# Fitting a minibinder to the Vibrio vulnificus toxin protease domain

The target is the peptidase C80 domain of the multifunctional-autoprocessing repeats-in-toxin protein of Vibrio vulnificus. The site centers on its C-terminal strand and tail, together with neighboring helices and loops.

Target sequence: PTADGGESRFDGQIIVQMENDDVVAKAAANLAGKHPESSVVVQIDSDGNYRVVYGDPSKLDGKLRWQLVGHGRDDSESNNTRLSGYSADELAVKLAKFQQSFNQAENINNKPDHISIVGCSLVSDDKQKGFGHQFINAMDANGLRVDVSVRSSELAVDEAGRKHTKDANGDWVQKAENNKVSLSW

Starting minibinder, 71 residues: MDWSDEAVIEELARIADRVARERGLDMEMARIRAMAIAARFRMEKRGLSIREAAEDRVRKQQRDDEEFGND

Folding the sequences together gives this model.
Amino acid sequence: PTADGGESRFDGQIIVQMENDDVVAKAAANLAGKHPESSVVVQIDSDGNYRVVYGDPSKLDGKLRWQLVGHGRDDSESNNTRLSGYSADELAVKLAKFQQSFNQAENINNKPDHISIVGCSLVSDDKQKGFGHQFINAMDANGLRVDVSVRSSELAVDEAGRKHTKDANGDWVQKAENNKVSLSW
Amino acid sequence: MDWSDEAVIEELARIADRVARERGLDMEMARIRAMAIAARFRMEKRGLSIREAAEDRVRKQQRDDEEFGND
């Protein structure tokens, strides 16, 4: 539900920057900029170690969202999508380690109520057993039963932190909700 | 008799489209398909029939749209 500003149903968020190229870094910064008082941006490595690059983790409270920002790529040999080079199973393990490390180091109980997957390049999850489906199950297997949203088409983040998707003509439109697959338990 | 995953998604989409139109919601087919994929997950996890899952997804989408808008 909206607060006085009316702009988000979450009280706080962690933007998880999974790659350090300019596209991903800018997308992460723009997502945080939409909710600057309630966002924390972290960069994580392959072991789930992290570095805070924006915001104050001690202010994270209430209903929390994670947004995972990276490049999606299809692996034509397996018909699988990988996010920042990880399969859904690999990413779930990495994020479970991240949560434990973050909560211990920041002395908080960070438990997300929702995880949004933000693929900054081509990610298609319009199939019944795509990356999102695999990921929500993998997170549960790692002790984090959480609702997950993912897109069925390409996604971009503009300077105001707003999400855009491609329509049938290949034109970018600000109607990303039309391609949102919202998986819930 | 086991339905293929694609056949289940197609049927979920057909029912979701019908239910959305009955509720006065005019949704693009891309959105209906995204909802059908989402409904498949809950159908499996909650043991819902195809009809129940499609109706559940449409109701939840309508509530989410009314409460939160696009963020």
């Amino acid at each position: 539900p909206t607060a006085d500003g009316g702009e988000s149903r979450f009280d706080g968020q962690i933007i998880v920057q999974m790659e350090n190229d300019d596209v991903v870094a800018k997308a992460a910064a723009n997502l945080a900029g939409k909710h600057p008082e309630s966002s924390v941006v972290v960069q994580i490595d392959s072991d789930g170690n992290y570095r805070v690059v924006y915001g104050d983790p001690s202010k994270l409270d209430g209903k929390l969202r994670w947004q995972l920002v990276g490049h999606g790529r299809d692996d034509s040999e397996s018909n699988n999508t990988r996010l920042s080079g990880y399969s859904a199973d690999e990413l779930a393990v990495k994020l479970a380690k991240f949560q434990q490390s973050f909560n211990q180091a920041e002395n908080i109980n960070n438990k997300p109520d929702h995880i949004s997957i933000v693929g900054c390049s081509l990610v298609s999850d319009d199939k019944q057993k795509g990356f999102g489906h695999q990921f929500i199950n993998a997170m549960d297997a790692n002790g984090l039963r959480v609702d997950v949203s993912v897109r069925s088409s390409e996604l971009a983040v503009d300077e105001a932190g707003r999400k855009h998707t491609k329509d049938a003509n290949g034109d970018w439109v600000q109607k990303a909700e039309n391609n949102k697959v919202s998986l819930s338990w | 008799m086991d339905w293929s995953d694609e056949a289940v998604i197609e049927e979920l989409a057909r029912i979701a489209d019908r239910v959305a139109r009955e509720r006065g919601l005019d949704m693009e087919m891309a959105r209906i398909r995204a909802m059908a994929i989402a409904a498949r997950f809950r159908m499996e996890k909650r043991g819902l029939s195809i009809r129940e899952a499609a109706e559940d997804r449409v109701r939840k989408q309508q509530r989410d749209d009314e409460e939160f808008g696009n963020d």

Nothing here rests on binding measurements, since every structure and outcome is computed. Each mutant is made from the running best, initially the starting design, and compared with it. Edited residues always belong to the binder.

## Mutant 1

Problem: What follows from methionine in place of Ala30, in helix 2?

Solution: Predicted affinity rises, and the edit enters the running best. Alanine only grazes the target's Asn178, whereas methionine lies against both Asn178 and Asn179. The binder's Ala38 also gains contact with target Ser182. The longer, flexible side chain probably covers surface that a methyl group cannot reach.

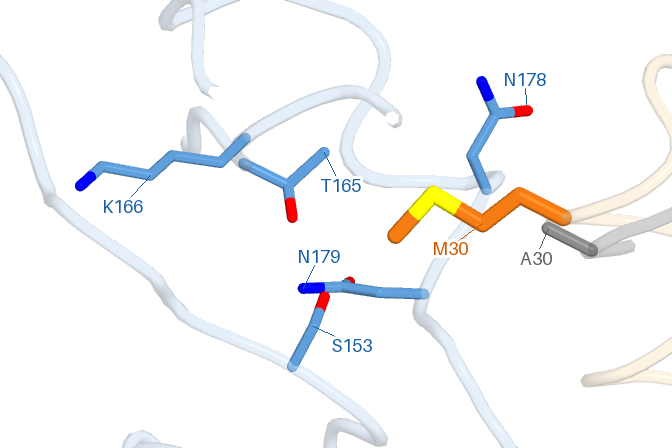
Methionine (orange) in place of Ala30 (gray), with target residues including Asn178 and Asn179 in blue. Dashes in these pictures mark polar contacts in a single prediction; the discussion ignores those that don't recur across predictions.

## Mutant 2

Problem: How does the binder fare with isoleucine in place of Arg46 and tryptophan in place of Asp64?

Solution: The pair is predicted to weaken binding greatly and is dropped. Arg46, in helix 2, hydrogen-bonds to the backbone of target Trp185, which an isoleucine side chain cannot do. Asp64, in helix 3, has no consistent partner. The mutant cannot be placed reliably on the target, so its contacts offer no explanation.

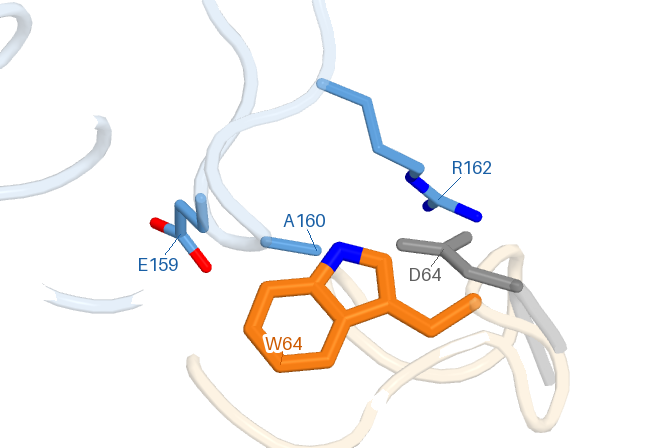
Tryptophan in place of Asp64, with the earlier binder overlaid on the mutant's pose beside target Glu159, Ala160 and Arg162.

## Mutant 3

Problem: What about tryptophan in place of Phe41, glutamate in place of Arg51 and glutamine in place of Arg57?

Solution: Predicted affinity is about level, so the running best stands. In helix 2, tryptophan keeps phenylalanine's contacts with target His133, Ile136, Ser184 and Trp185, trading Leu183 for a hydrogen bond to Asn137. In helix 3, glutamine preserves arginine's hydrogen bond to the target's Ser182 backbone, and position 51 stays unengaged. The binder shifts, but the replacements appear to do similar jobs.

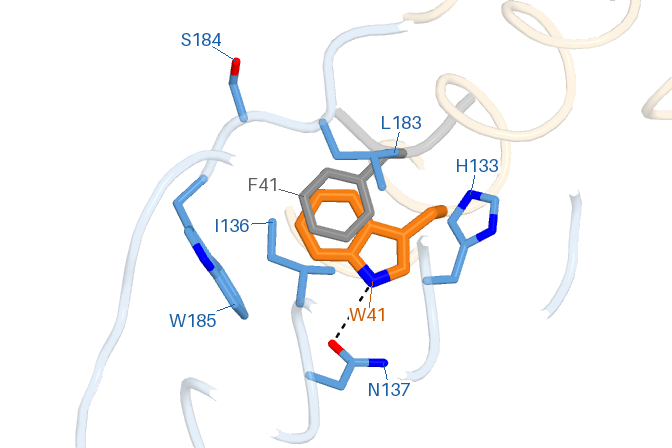
Tryptophan in place of Phe41, among target His133, Ile136, Asn137 and Trp185.

## Mutant 4

Problem: What is the effect of asparagine in place of both Glu6 and Arg31?

Solution: Predicted affinity falls steeply, and neither edit is kept. In helix 1, position 6 exchanges a faint contact with target Asp125 for a hydrogen bond to Gln128. In helix 2, Arg31 rests against target Glu177 and Asn178, while the shorter asparagine engages only Asn178, bonding to its backbone. The binder also moves. Lost reach may matter, but the two edits cannot be separated.

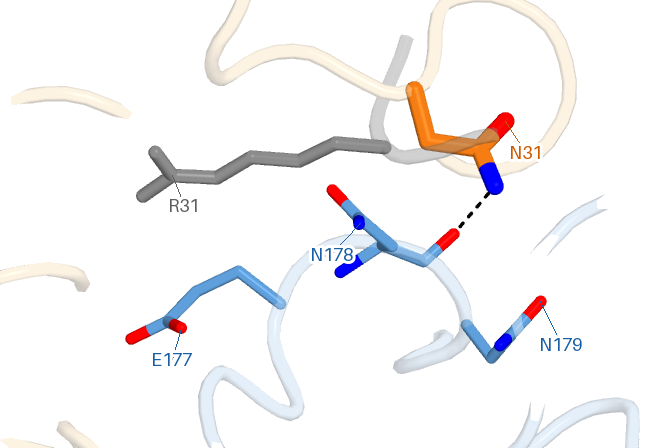
Asparagine in place of Arg31, beside target Glu177, Asn178 and Asn179.

## Mutant 5

Problem: What comes of arginine in place of Asp5, threonine in place of Glu28 and histidine in place of Arg57?

Solution: Together they are expected to hurt badly, and the running best is unchanged. Arg5, in helix 1, loses aspartate's contacts with target Asp126 and the Lys127 backbone. Thr28, in a loop, still bonds to target Asn178, now at its backbone, but lacks the charge for glutamate's salt bridge to Lys175. His57 retains the bond to target Ser182, so the cost may lie in those losses or the accompanying change of pose.

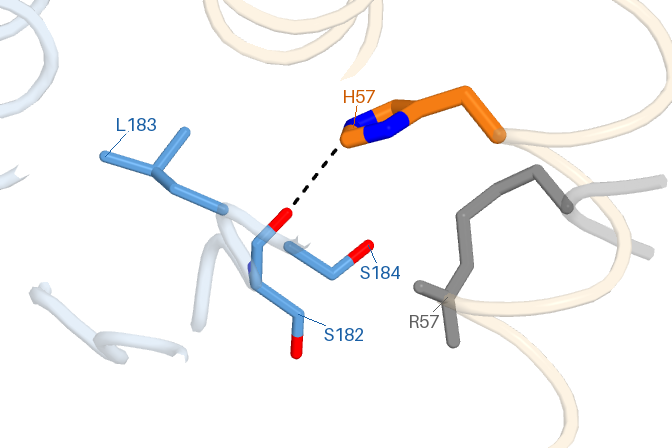
Histidine in place of Arg57, beside target Ser182, Leu183 and Ser184.

## Mutant 6

Problem: What does methionine in place of Arg57 do on its own?

Solution: It is predicted to weaken binding sharply and is set aside. Methionine makes no lasting target contact, and the binder repositions. Arginine, glutamine and histidine can all donate a side-chain hydrogen bond to the target's Ser182 backbone. Methionine cannot, which suggests that this bond helps anchor helix 3.

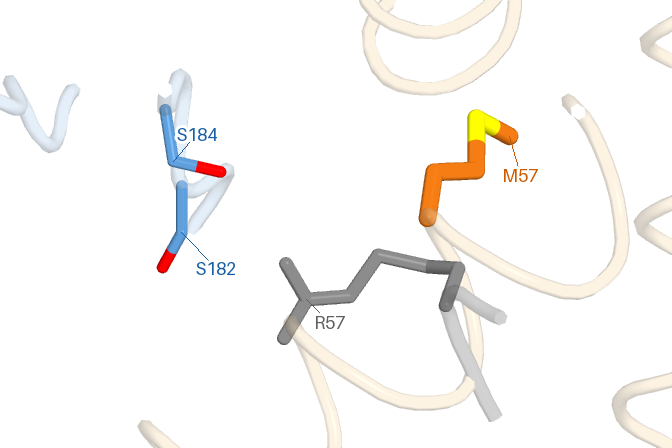
Methionine in place of Arg57, with target Ser182 and Ser184.

## Mutant 7

Problem: How do lysine in place of Glu28, alanine in place of Arg33 and threonine in place of Ala34 play out?

Solution: Predicted affinity falls a long way, so all three are discarded. In the running best, Glu28 and Arg33 form salt bridges with target Lys175 and Asp125 respectively, and Ala34 skims target Ser152 and Asn178 through Val181. Reversing one charge, removing another and adding bulk could each contribute, but the mutant's placement is too uncertain to tell.

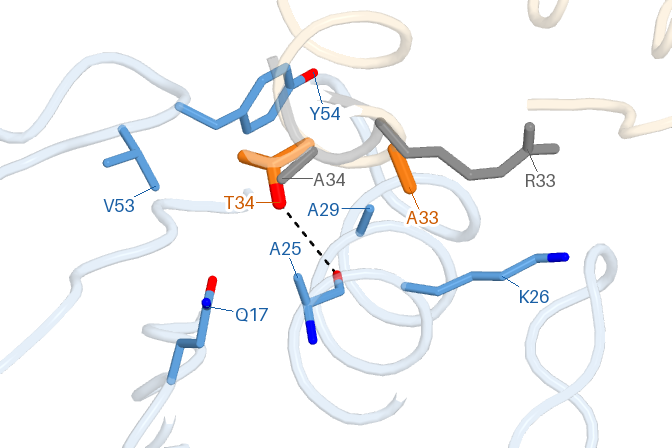
Threonine in place of Ala34 and alanine in place of Arg33, with the earlier binder overlaid on the mutant's pose beside target Gln17, Lys26 and Tyr54.

## Mutant 8

Problem: What happens with aspartate in place of Glu28 and proline in place of Met30?

Solution: This pair is expected to hurt severely and is not carried forward. The shorter aspartate keeps the hydrogen bond to target Asn178 but loses the Lys175 salt bridge. Proline only brushes the two target asparagines that methionine covers. Lacking a backbone amide hydrogen, it may also disturb helix 2.

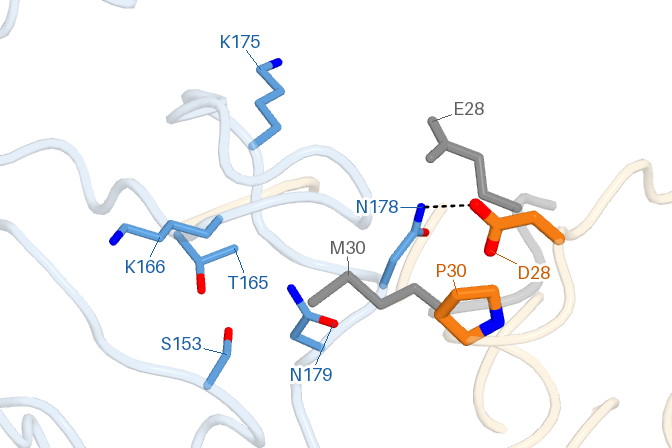
Proline in place of Met30 and aspartate in place of Glu28, with target Lys175, Asn178 and Asn179.

## Mutant 9

Problem: How does leucine in place of Phe41 compare?

Solution: Predicted affinity falls heavily, and phenylalanine stays. Leucine still meets target His133, Ile136 and Leu183, but it loses Ser184 and Trp185, and the binder shifts. Phenylalanine and tryptophan both span the target's helix and tail, so this patch seems to need a broad ring as well as hydrophobicity.

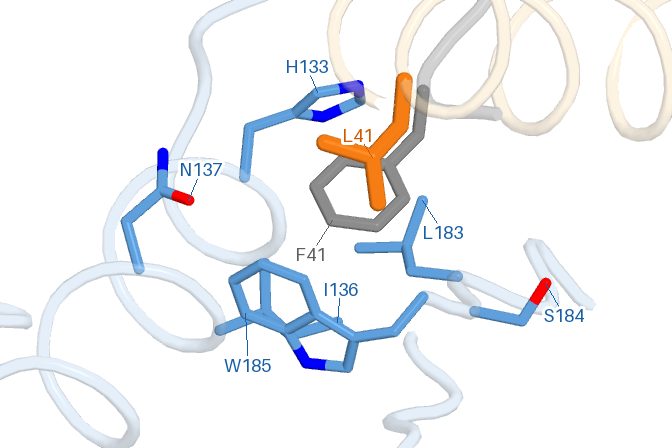
Leucine in place of Phe41, among target His133, Ile136, Leu183 and Trp185.

## Mutant 10

Problem: What results from phenylalanine in place of Met30 and aspartate in place of Phe68?

Solution: The edits are predicted to weaken binding substantially, and both are left behind. Position 30 moves from target Asn178 and Asn179 to Asp167 and Ala168. In helix 3, Asp68 gives up the ring's contact with target Arg9 and pairs with Lys180, but also sits near the like-charged Glu177. Altered packing and repulsion are both plausible causes.

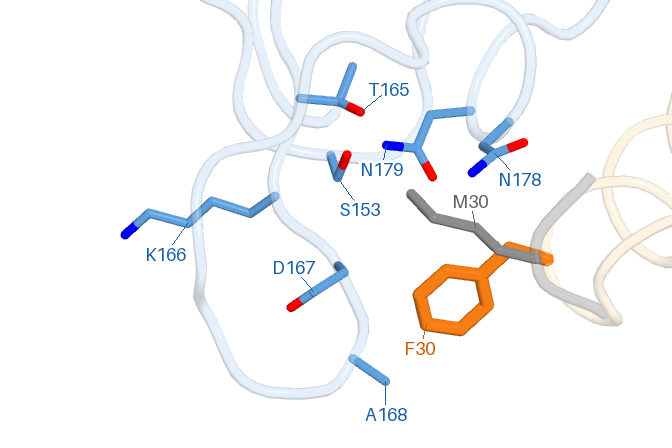
Phenylalanine in place of Met30, with target Asp167, Ala168, Asn178 and Asn179.

## Mutant 11

Problem: Where do glycine in place of Ala34, serine in place of Ile37 and glutamine in place of Arg57 lead?

Solution: Predicted affinity rises slightly, making this the running best. Gly34 retains only a light touch on target Val181. Ser37 gives up isoleucine's packing there and grazes target Gln128, while Gln57 holds the bond to the Ser182 backbone.

The binder resettles: its Arg31 now bonds to the backbone of target Glu177 and Lys180, while its Glu28 releases Lys175 and Asn178. Smaller side chains on helix 2 may permit this seating, though no edit earns the credit alone.

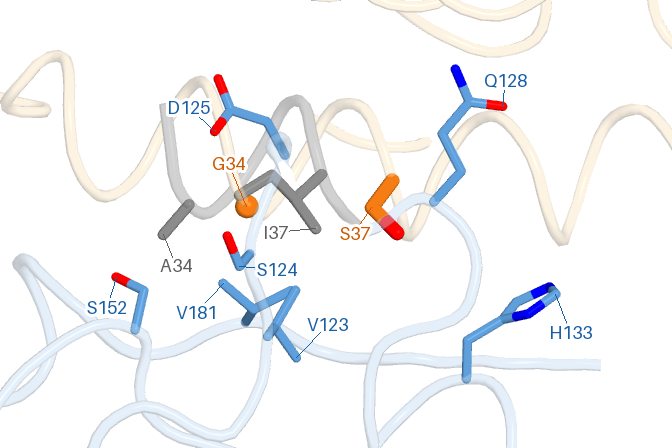
Serine in place of Ile37 and glycine in place of Ala34, with target Gln128, Ser152 and Val181.

## Mutant 12

Problem: What about serine in place of both Asp5 and Glu28, with leucine in place of Asp17?

Solution: Predicted affinity hardly moves, and the edits are not adopted. Positions 5 and 17, in helix 1, have no regular partner before or after. Position 28 exchanges its contacts with target Asp167 and Ala168 for glancing ones with Asn178 and Asn179. Gains and losses elsewhere may balance out.

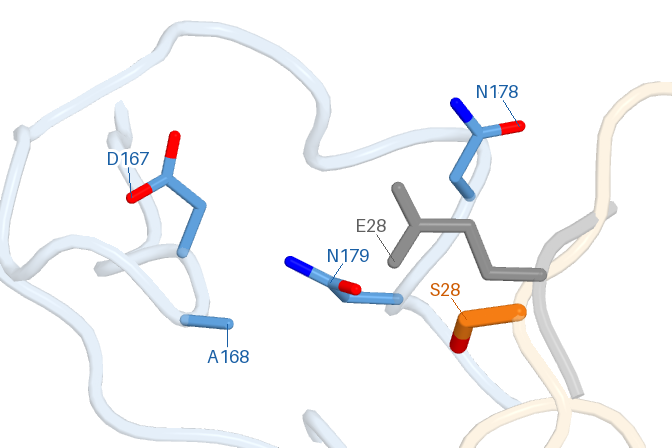
Serine in place of Glu28, with target Asp167, Ala168, Asn178 and Asn179.

## Mutant 13

Problem: How does the binder respond to tyrosine in place of both Arg33 and Glu67?

Solution: The pair is predicted to strengthen binding and joins the running best. Glu67, in helix 3, scarcely reaches target Arg9 and Lys63. Tyrosine lies along target Glu7, Ser8 and Arg9 and hydrogen-bonds to Lys63 and the Ser8 backbone, its ring and hydroxyl offering both surface and polarity. Position 33, by now unengaged, gains just a faint contact with target Lys127. Tyr67 looks the likelier contributor, but it is not tested alone.

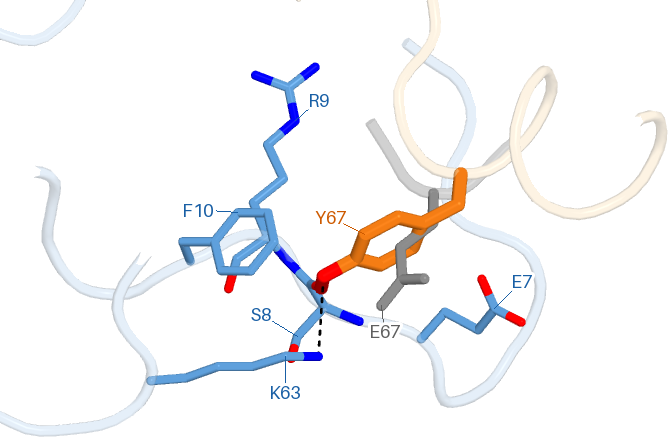
Tyrosine in place of Glu67, with target Glu7, Ser8, Arg9 and Lys63.

## Mutant 14

Problem: What does asparagine in place of Glu66 bring?

Solution: Predicted binding is essentially unchanged, so glutamate remains. This helix 3 position goes from a marginal contact with target Thr2 to no steady partner, which probably explains why its charge matters little.

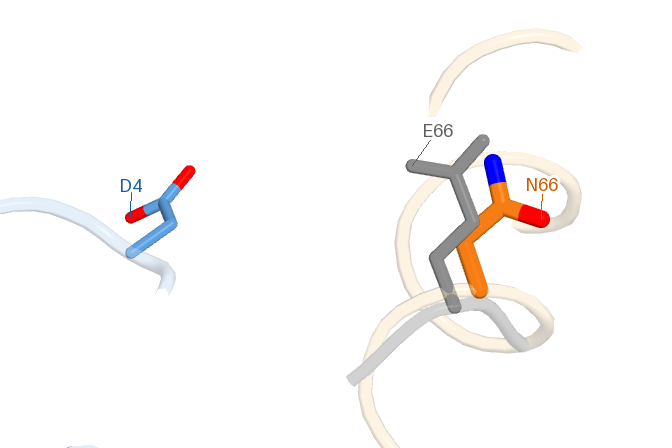
Asparagine in place of Glu66, with target Asp4.

## Mutant 15

Problem: What follows from serine in place of both Glu6 and Phe41, with glutamine in place of Ser37?

Solution: The combination is expected to hurt greatly and is rejected. In the running best, Glu6 leans on target Lys127, Ser37 bonds to the target's Gly130 backbone, and Phe41 bridges its helix and tail. No trustworthy pose emerges for the mutant. Losing the ring is a likely cause, given the leucine result, but the other edits may share the blame.

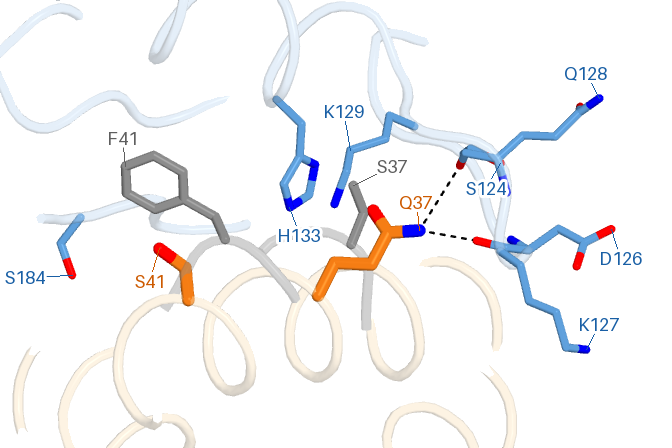
Glutamine in place of Ser37 and serine in place of Phe41, with target Gln128, Lys129, His133 and Ser184.

## What the target wants

The overall best is mutant 13, with predicted affinity far above that of the start and a confidently modelled interface. Its new residues are Met30, Tyr33, Gly34, Ser37, Gln57 and Tyr67.

Final sequence: MDWSDEAVIEELARIADRVARERGLDMEMMRIYGMASAARFRMEKRGLSIREAAEDQVRKQQRDDEYFGND

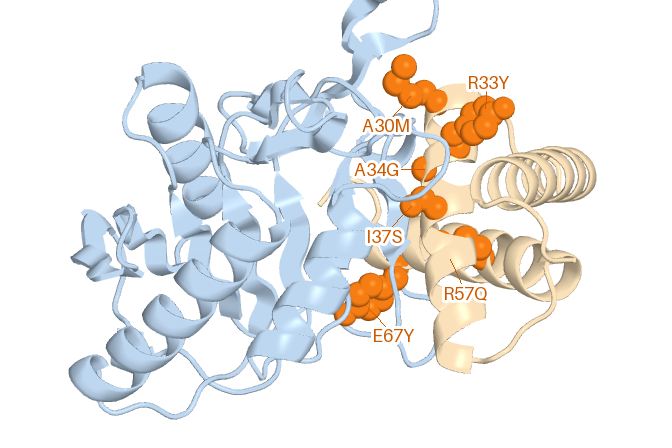
The whole final complex, with the target pale blue, the binder pale orange and side chains that differ from the start as orange spheres.

The predictions most clearly favor three binder features: an aromatic ring at 41 spanning target His133, Ile136 and Trp185; a hydrogen-bond donor such as glutamine or arginine at 57 for the target's Ser182 backbone; and flexible methionine at 30, which finally rests on target Ser152.

With less certainty, since the edits come in groups, they favor tyrosine at 67 against the target's N-terminal loop, small residues at 34 and 37, and arginines at 31 and 46 to reach the target's backbone. Position 66 appears tolerant.

They argue against a smaller, nonaromatic side chain at 41 or a nonpolar one at 57. Proline or phenylalanine at 30 and aspartate at 68 also deserve caution, as each appears only in a combination with much weaker predicted binding.